# Designing a minibinder against a BrnT family toxin

A tryptophan on a strand near the amino terminus is the most distinctive residue of this site on a bacterial BrnT family toxin. Around it lie acidic side chains and a hydrophobic patch shared between the strand and a neighbouring helix.

Target sequence: MEFEWDEKKAVLNYRKHKIKFEDAIHIFLRFTLEWEDNRHDYGESRFIALGTFDGRVVCCVYTDRGDVRRIISAWKADSHEQRTYYTALSRYAAQGEDGLDGV

Starting binder, 74 residues: MKKEFIRINYDPTVTLKELLAKAMAMMRSLLKGNLNHTVKVKLEKNKVTVSATKENGDTLYVIAERPGKKLKKQ

Structure prediction before any mutation:
Amino acid sequence: MEFEWDEKKAVLNYRKHKIKFEDAIHIFLRFTLEWEDNRHDYGESRFIALGTFDGRVVCCVYTDRGDVRRIISAWKADSHEQRTYYTALSRYAAQGEDGLDGV
Amino acid sequence: MKKEFIRINYDPTVTLKELLAKAMAMMRSLLKGNLNHTVKVKLEKNKVTVSATKENGDTLYVIAERPGKKLKKQ
């Protein structure tokens, strides 16, 4: 899987949120809970993902450009987001991934 | 447009997370605080490729690898 980002934005994100983009992208190697962000017209489709990295739940905003995932921002999930993530993970583990057309 | 490559080999105990962290640190060190570039990261099972592409198209690649599995052990 391939990722990209603007380095200035990565530095600003780290100053604000204390999450490195090179750490955040590891969430995409495991189960993520994701949805499309339709709050604004960004001129591109943006997605929000919750996943785990180093024992923590991380939120990541991204957009896909062909086969490359562009990272826009990342932060540590708050307690509500963590509960939402673990609820989804528990359902996934109990019945398999519904989004796989897996029956 | 120049393309420069740095390749580093690590022992098998280095995790994928560590490969990426080391490659990023090397790239940032070689760029000496220049932030005017796009970072790209490719994750493979035993290899991480990071690159910085400057506005002029010049690209620095840092490739961090570890040995693949030695088995197929029967």

All structures and binding effects described here are computed predictions, not measurements.

The binder's second strand pairs with the target's, making backbone hydrogen bonds from His37, Val39, Val41 and Leu43 to target Glu7, Trp5, Phe3 and Met1, respectively. The binder's first helix lies alongside, reaching target Glu22, Ile25 and His26. Each candidate is made from, and compared with, the best design so far, called the parent sequence. Mutations always refer to the binder.

## 1. L16T, H37R, K40H and K42L

With L16T, H37R, K40H and K42L together, predicted affinity is lower. On the binder strand, Arg37 keeps the backbone bond to target Glu7 but loses the histidine's packing against it. Helix residue 16 gives up a faint contact with target Leu29. His40 adds a hydrogen bond to target Glu4, and Leu42 still rests on target Glu2. Removing two lysines beside glutamates may weaken electrostatic attraction, though no mutation is isolated.

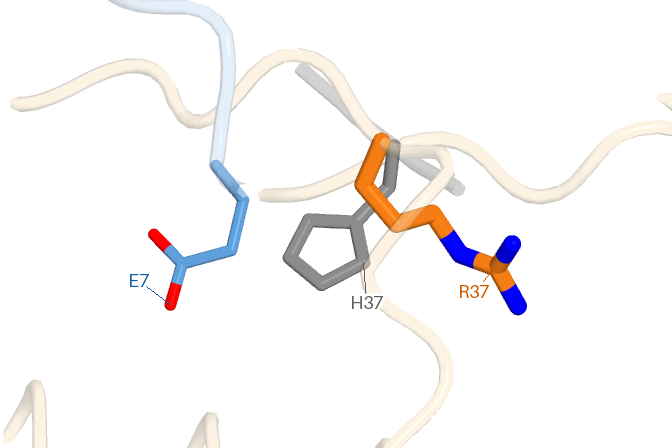
H37R beside target Glu7, with the old side chain in gray, the new one in orange and target residues in blue. Here and below, any dashes link polar atoms that lie close in one sampled model; the text goes by what most predictions agree on, which may be fewer bonds.

## 2. K73L

K73L leaves the score essentially unchanged. The position lies in the binder's terminal loop, where neither lysine nor leucine makes a lasting contact with the target. The parent sequence is kept.

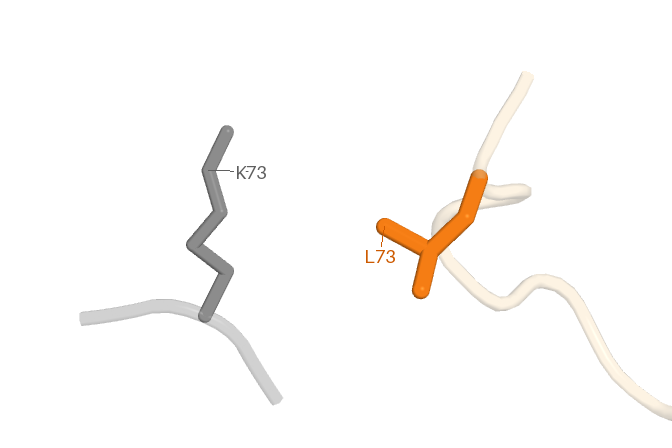
K73L, with the old binder overlaid on the new pose and no target residue near enough to draw.

## 3. L16F, K17L, L20I and R28E

The candidate carrying L16F, K17L, L20I and R28E is far inferior by the score. It has no reliable predicted pose, so only the old contacts can guide us. All four positions are on the binder's first helix, where Lys17 lies against target Phe53 and Leu20 against Glu22, Ile25 and His26. Binder Arg28 forms salt bridges with target Glu7 and Glu22, so a glutamate there plausibly turns attraction into repulsion.

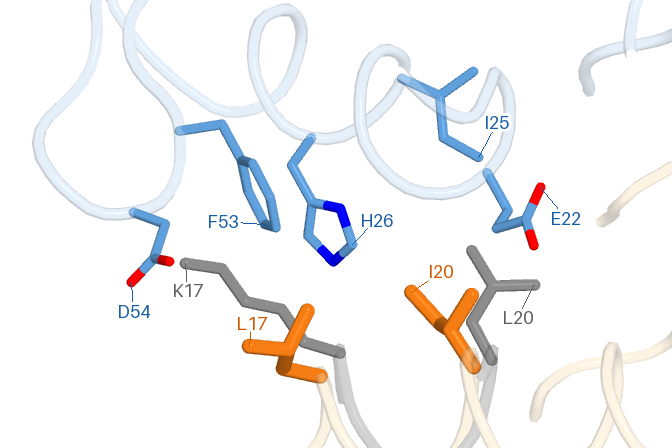
K17L and L20I with target Glu22, Ile25, His26, Phe53 and Asp54.

## 4. K17R, R28N, T38D and L43T

Combining K17R, R28N, T38D and L43T gives much lower predicted affinity. The complex cannot be modelled with confidence. Arg17 conserves the charge, but Asn28 cannot form salt bridges, and Asp38 brings an acid near target Glu4. Thr43 offers less hydrophobic surface than the leucine that covers target Phe3 and Leu29. Any of these could contribute.

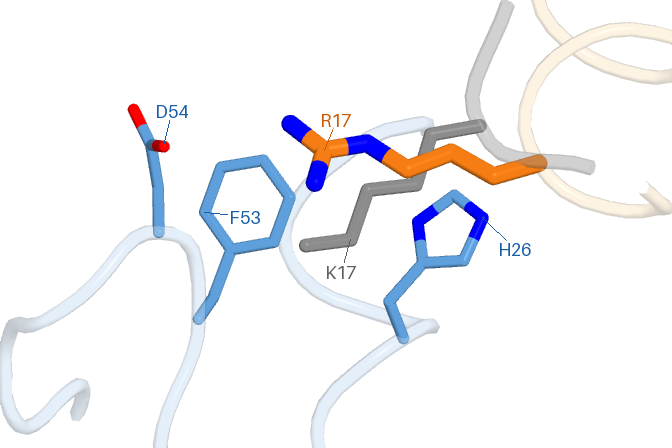
K17R near target His26, Phe53 and Asp54.

## 5. V41T

V41T alone makes the design far inferior by the score. Binder Val41 sits in the paired strand, its backbone bonded to target Phe3 and its side chain against Trp5 and Ile25. Threonine has almost the same shape, with a hydroxyl replacing one methyl, yet no convincing pose emerges. The likely reason is the cost of burying a polar group against hydrophobic side chains with no partner for it.

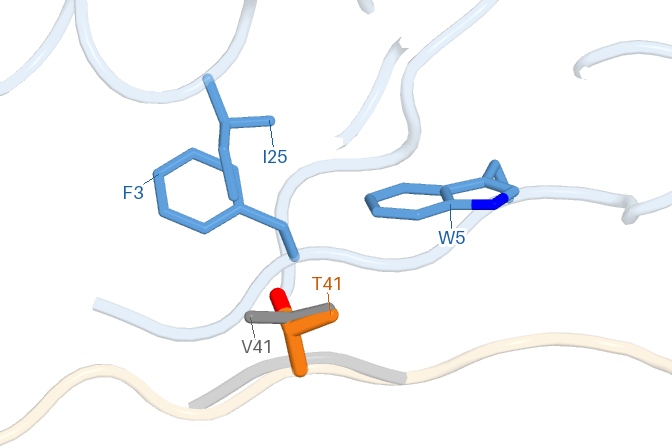
V41T among target Phe3, Trp5 and Ile25.

## 6. L43F

Predicted affinity is about the same with L43F. At this end of the binder strand, phenylalanine keeps the contact with target Phe3 and reaches Ile25 and His26, while the Leu29 contact and the backbone bond to Met1 disappear. The gains and losses seem to cancel, and the parent sequence retains its leucine.

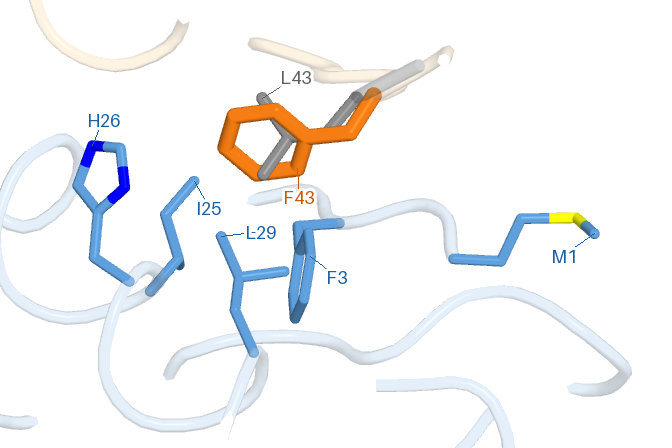
L43F with target Met1, Phe3, Ile25, His26 and Leu29.

## 7. L16K, L20P, L35Q and V41I

L16K, L20P, L35Q and V41I yield a candidate that is inferior by the score. Of the three target residues that binder Leu20 covers, Pro20 touches only His26, and proline also tends to disrupt helices. Lys16 makes no stable contact, and Gln35 lets go of target Glu7, Lys8 and Val11. Ile41 keeps the valine's contacts and adds packing on target Phe3, so the helix and loop mutations are the likelier causes.

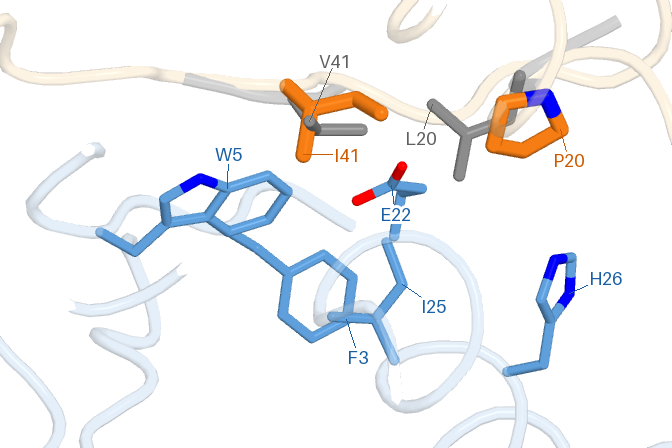
V41I and L20P with target Phe3, Trp5, Glu22, Ile25 and His26.

## 8. N36E, H37N, V39A and K40E

Predicted affinity is far lower for N36E, H37N, V39A and K40E. No trustworthy pose is found. In the parent sequence, Asn36 hydrogen-bonds to target Lys8, His37 lies against Glu7, and Val39 against Trp5 and Glu7. Alanine at 39 would cover less of the tryptophan and is a poorer strand former, while Glu40 would face target Glu4. Their separate costs cannot be read from this candidate.

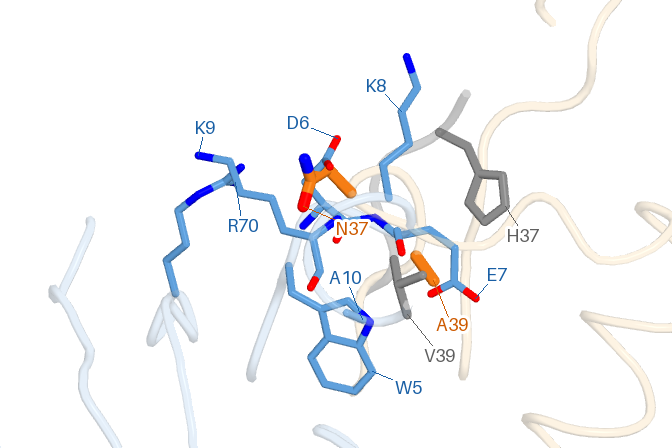
V39A and H37N, overlaid on the parent's pose, near target Trp5, Asp6, Glu7 and Lys8.

## 9. L20R, M24I, R28W and L43K

The set L20R, M24I, R28W and L43K is greatly inferior by the score. With the binder's placement uncertain, the explanation is an inference. Arg20 and Lys43 put charges where leucines meet target Ile25, Phe3 and Leu29, and Trp28 forfeits the salt bridges. Ile24 substitutes a branched side chain for the flexible methionine lying on target Trp5 and Glu22.

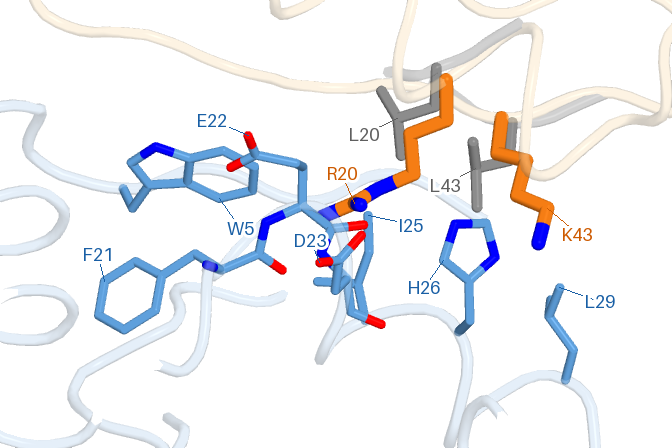
L43K and L20R, overlaid on the parent's pose, near target Glu22, Ile25, His26 and Leu29.

## 10. M24Q, R28M, L35A and K42H

M24Q, R28M, L35A and K42H together bring much lower predicted affinity. The model settles on no dependable arrangement. Gln24 puts an amide where methionine meets target Trp5, and Ala35 shortens the loop's reach toward target Val11. Met28 and His42 remove positive charge beside target glutamates. Several modest losses may be adding up.

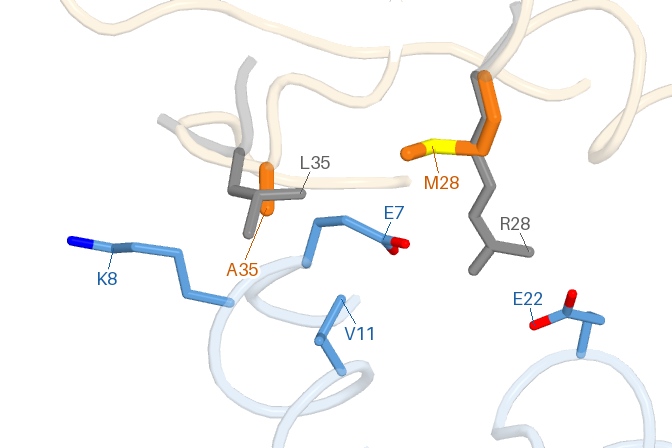
L35A and R28M with target Glu7, Lys8, Val11 and Glu22.

## 11. M26K

The single mutation M26K is far superior by the score. The contacts do not explain this, since neither methionine nor lysine at this position on the binder's first helix steadily touches the target. Lysine might suit the binder's own fold, or add long-range attraction to an acidic site, but both are conjecture. This candidate becomes the parent sequence.

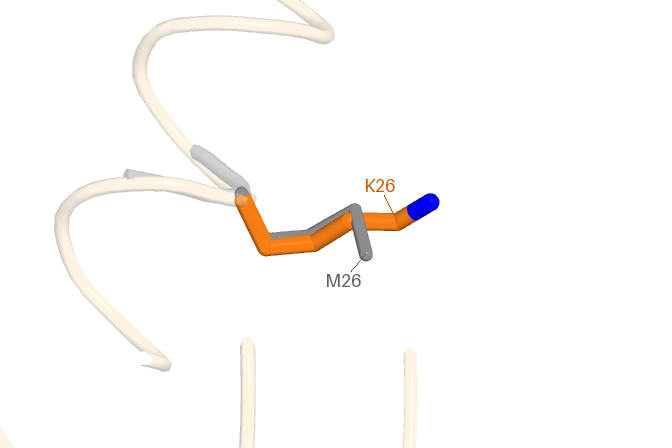
M26K, with no target residue close enough to be shown.

## 12. L16F, V39I, K40E and L43I

With L16F, V39I, K40E and L43I, predicted affinity is much lower. Phe16 packs more fully on target His26 and Leu29, and Ile39 preserves the valine's contacts. Ile43 loses target Leu29, and binder His37 no longer packs on Glu7. The clearest liability is Glu40, now close to the like charge of target Glu4, although it is not tested alone.

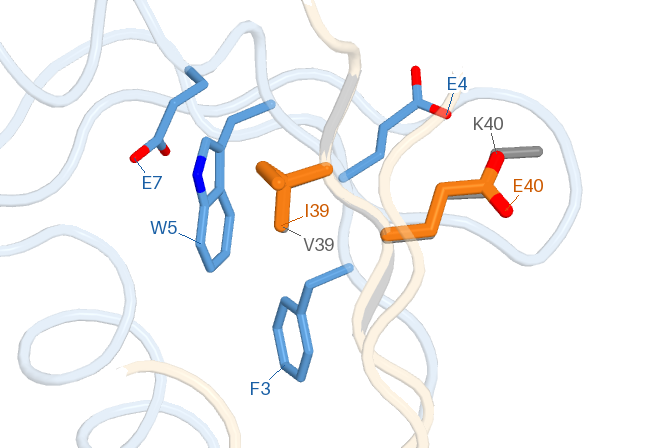
V39I and K40E with target Phe3, Glu4, Trp5 and Glu7.

## 13. L35E

By the score, L35E is inferior to the parent sequence. Leucine in this binder loop rests on target Glu7, Lys8 and Val11, whereas glutamate holds no steady contact, even with that lysine available. Binder Asn36 also switches its hydrogen bond from target Lys8 to Asp6. Glutamine at 35 disengages too, suggesting that this spot favors nonpolar packing.

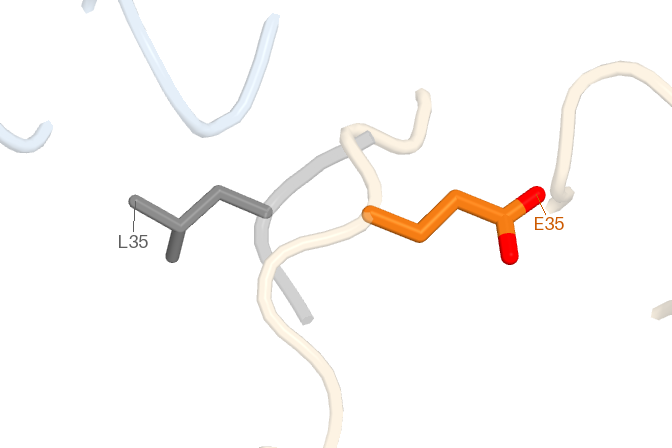
L35E, with the old binder superimposed on the new pose and no target residue within drawing range.

## 14. L20K, H37I, T38Y and K40W

Introducing L20K, H37I, T38Y and K40W leaves predicted affinity far lower. Yet new bonds abound: Lys20 reaches target Asp23 and the backbone of Glu22, Tyr38 bonds to target Glu4 and Arg70, and Trp40 to Glu2. Ile37 keeps the histidine's contacts. Meanwhile, position 20 loses target Ile25, binder Met24 loses Trp5, and binder Leu35 loses Lys8. Binder Leu43 picks up Ile25, but the new polar bonds apparently cannot repay the disturbed packing.

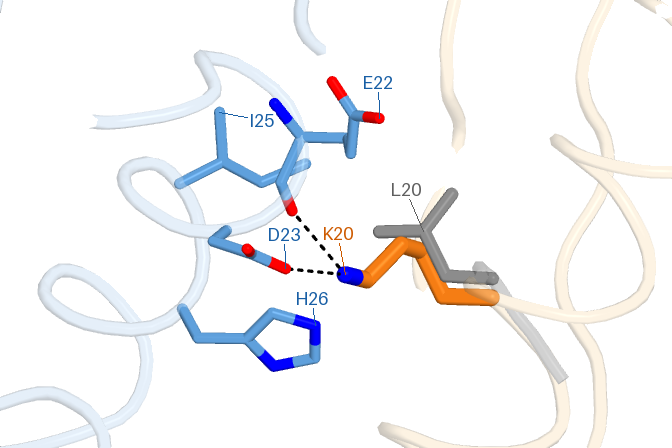
L20K with target Glu22, Asp23, Ile25 and His26.

## 15. R28L

On its own, R28L lowers predicted affinity. Both salt bridges from this helix position, to target Glu7 and Glu22, are gone, and leucine only grazes Glu7. This supports a real role for the arginine. The binder still docks, so losing those bridges probably explains only part of the larger drops in earlier candidates mutated here.

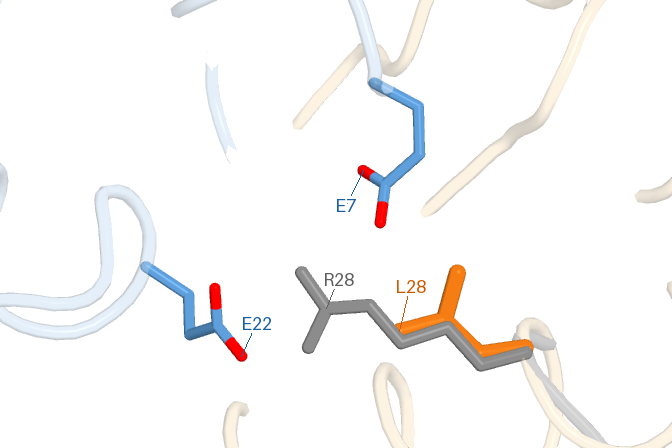
R28L with target Glu7 and Glu22.

## 16. K17N, K40I, V41F and L43E

A candidate with K17N, K40I, V41F and L43E is far inferior by the score. Its binding mode is unresolved. In the current parent sequence, Lys17 touches target His26 and Phe53 and forms a salt bridge with Asp54, which asparagine cannot reproduce. Ile40 removes a charge beside target Glu4, Phe41 may crowd Trp5 and Ile25, and Glu43 brings an acid to Phe3 and Leu29.

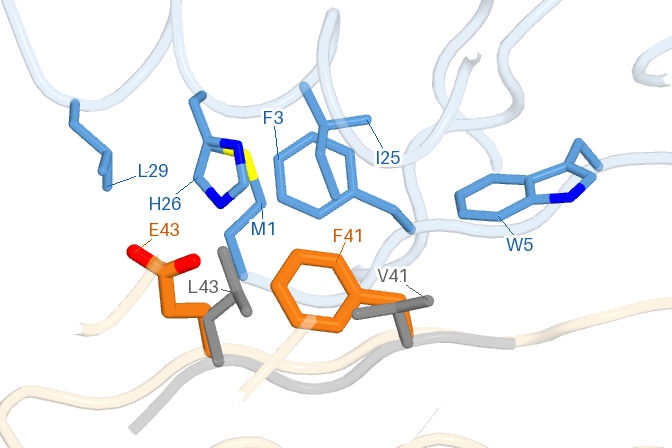
V41F and L43E with target Phe3, Trp5, Ile25 and Leu29.

## 17. I8M, H37A, T38I and L71S

Predicted affinity is higher with I8M, H37A, T38I and L71S. Ala37 sheds the side-chain packing on target Glu7 but keeps the backbone bond. Ile38, a good strand former, packs on target Asp6, where threonine only brushed nearby residues, and binder Leu35 gains a backbone bond to target Lys8. Positions 8, in the binder's first strand, and 71, in its terminal loop, stay clear of the target. Firmer strand pairing is plausible, but no one mutation can take the credit. All four enter the parent sequence.

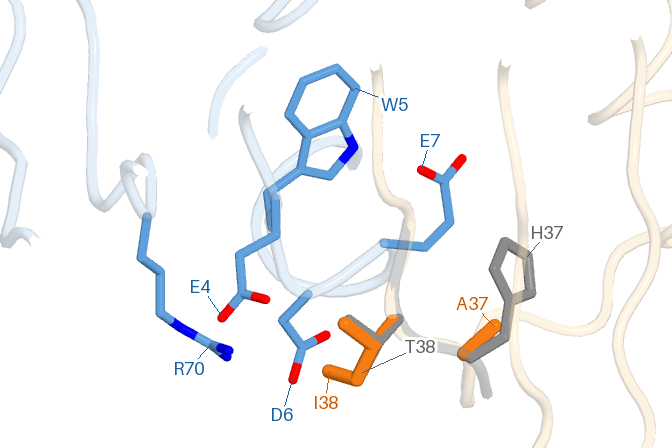
H37A and T38I with target Glu4, Trp5, Asp6, Glu7 and Arg70.

## 18. K17S, N36K, K40R and V41R

K17S, N36K, K40R and V41R make the design much inferior by the score. No credible pose is predicted. Ser17 gives up the salt bridge to target Asp54, and Lys36 would confront target Lys8 where asparagine hydrogen-bonds to it. Arg40 conserves the charge. Arg41 is the strongest suspect, placing a large charged group against target Trp5 and Ile25, where even a hydroxyl is poorly tolerated.

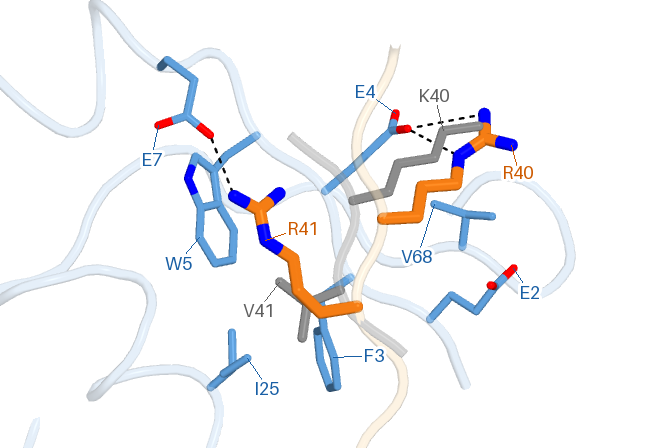
V41R and K40R with target Glu2, Phe3, Glu4, Trp5 and Ile25.

## The best design and what the target favors

Candidate 17 is the best design, carrying I8M, M26K, H37A, T38I and L71S. It has a confidently modelled interface and much higher predicted affinity than the starting binder.

Final sequence: MKKEFIRMNYDPTVTLKELLAKAMAKMRSLLKGNLNAIVKVKLEKNKVTVSATKENGDTLYVIAERPGKKSKKQ

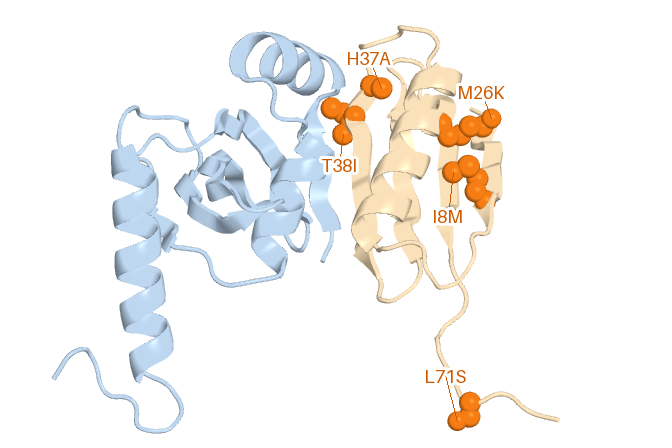
The final complex, with the target in pale blue, the binder in pale orange and side chains that differ from the start as orange spheres.

The predictions favor a binder strand that pairs with the target's amino-terminal strand, with nonpolar side chains at 39, 41 and 43 covering target Trp5, Phe3, Ile25 and Leu29. Position 41 is the most sensitive of those tested alone and favors a compact aliphatic residue such as valine, while 43 accepts leucine or phenylalanine. Binder Leu20 and Met24 complete this packing from the helix, and Leu35 extends it to target Val11. Alanine at 37 with isoleucine at 38 suits the strand, though the evidence comes from a combined change.

Around that core, the predictions favor positive charge, most clearly Arg28 between target Glu7 and Glu22. Binder Lys17 near target Asp54, Lys40 near Glu4 and Lys42 near Glu2 fit the pattern on weaker evidence. Lysine at 26 is strongly favored without touching the target. The changes to avoid are polar groups in the hydrophobic patch or at 35, acids facing the target's glutamates, and new hydrogen bonds gained at the expense of packing on target Trp5 and Ile25.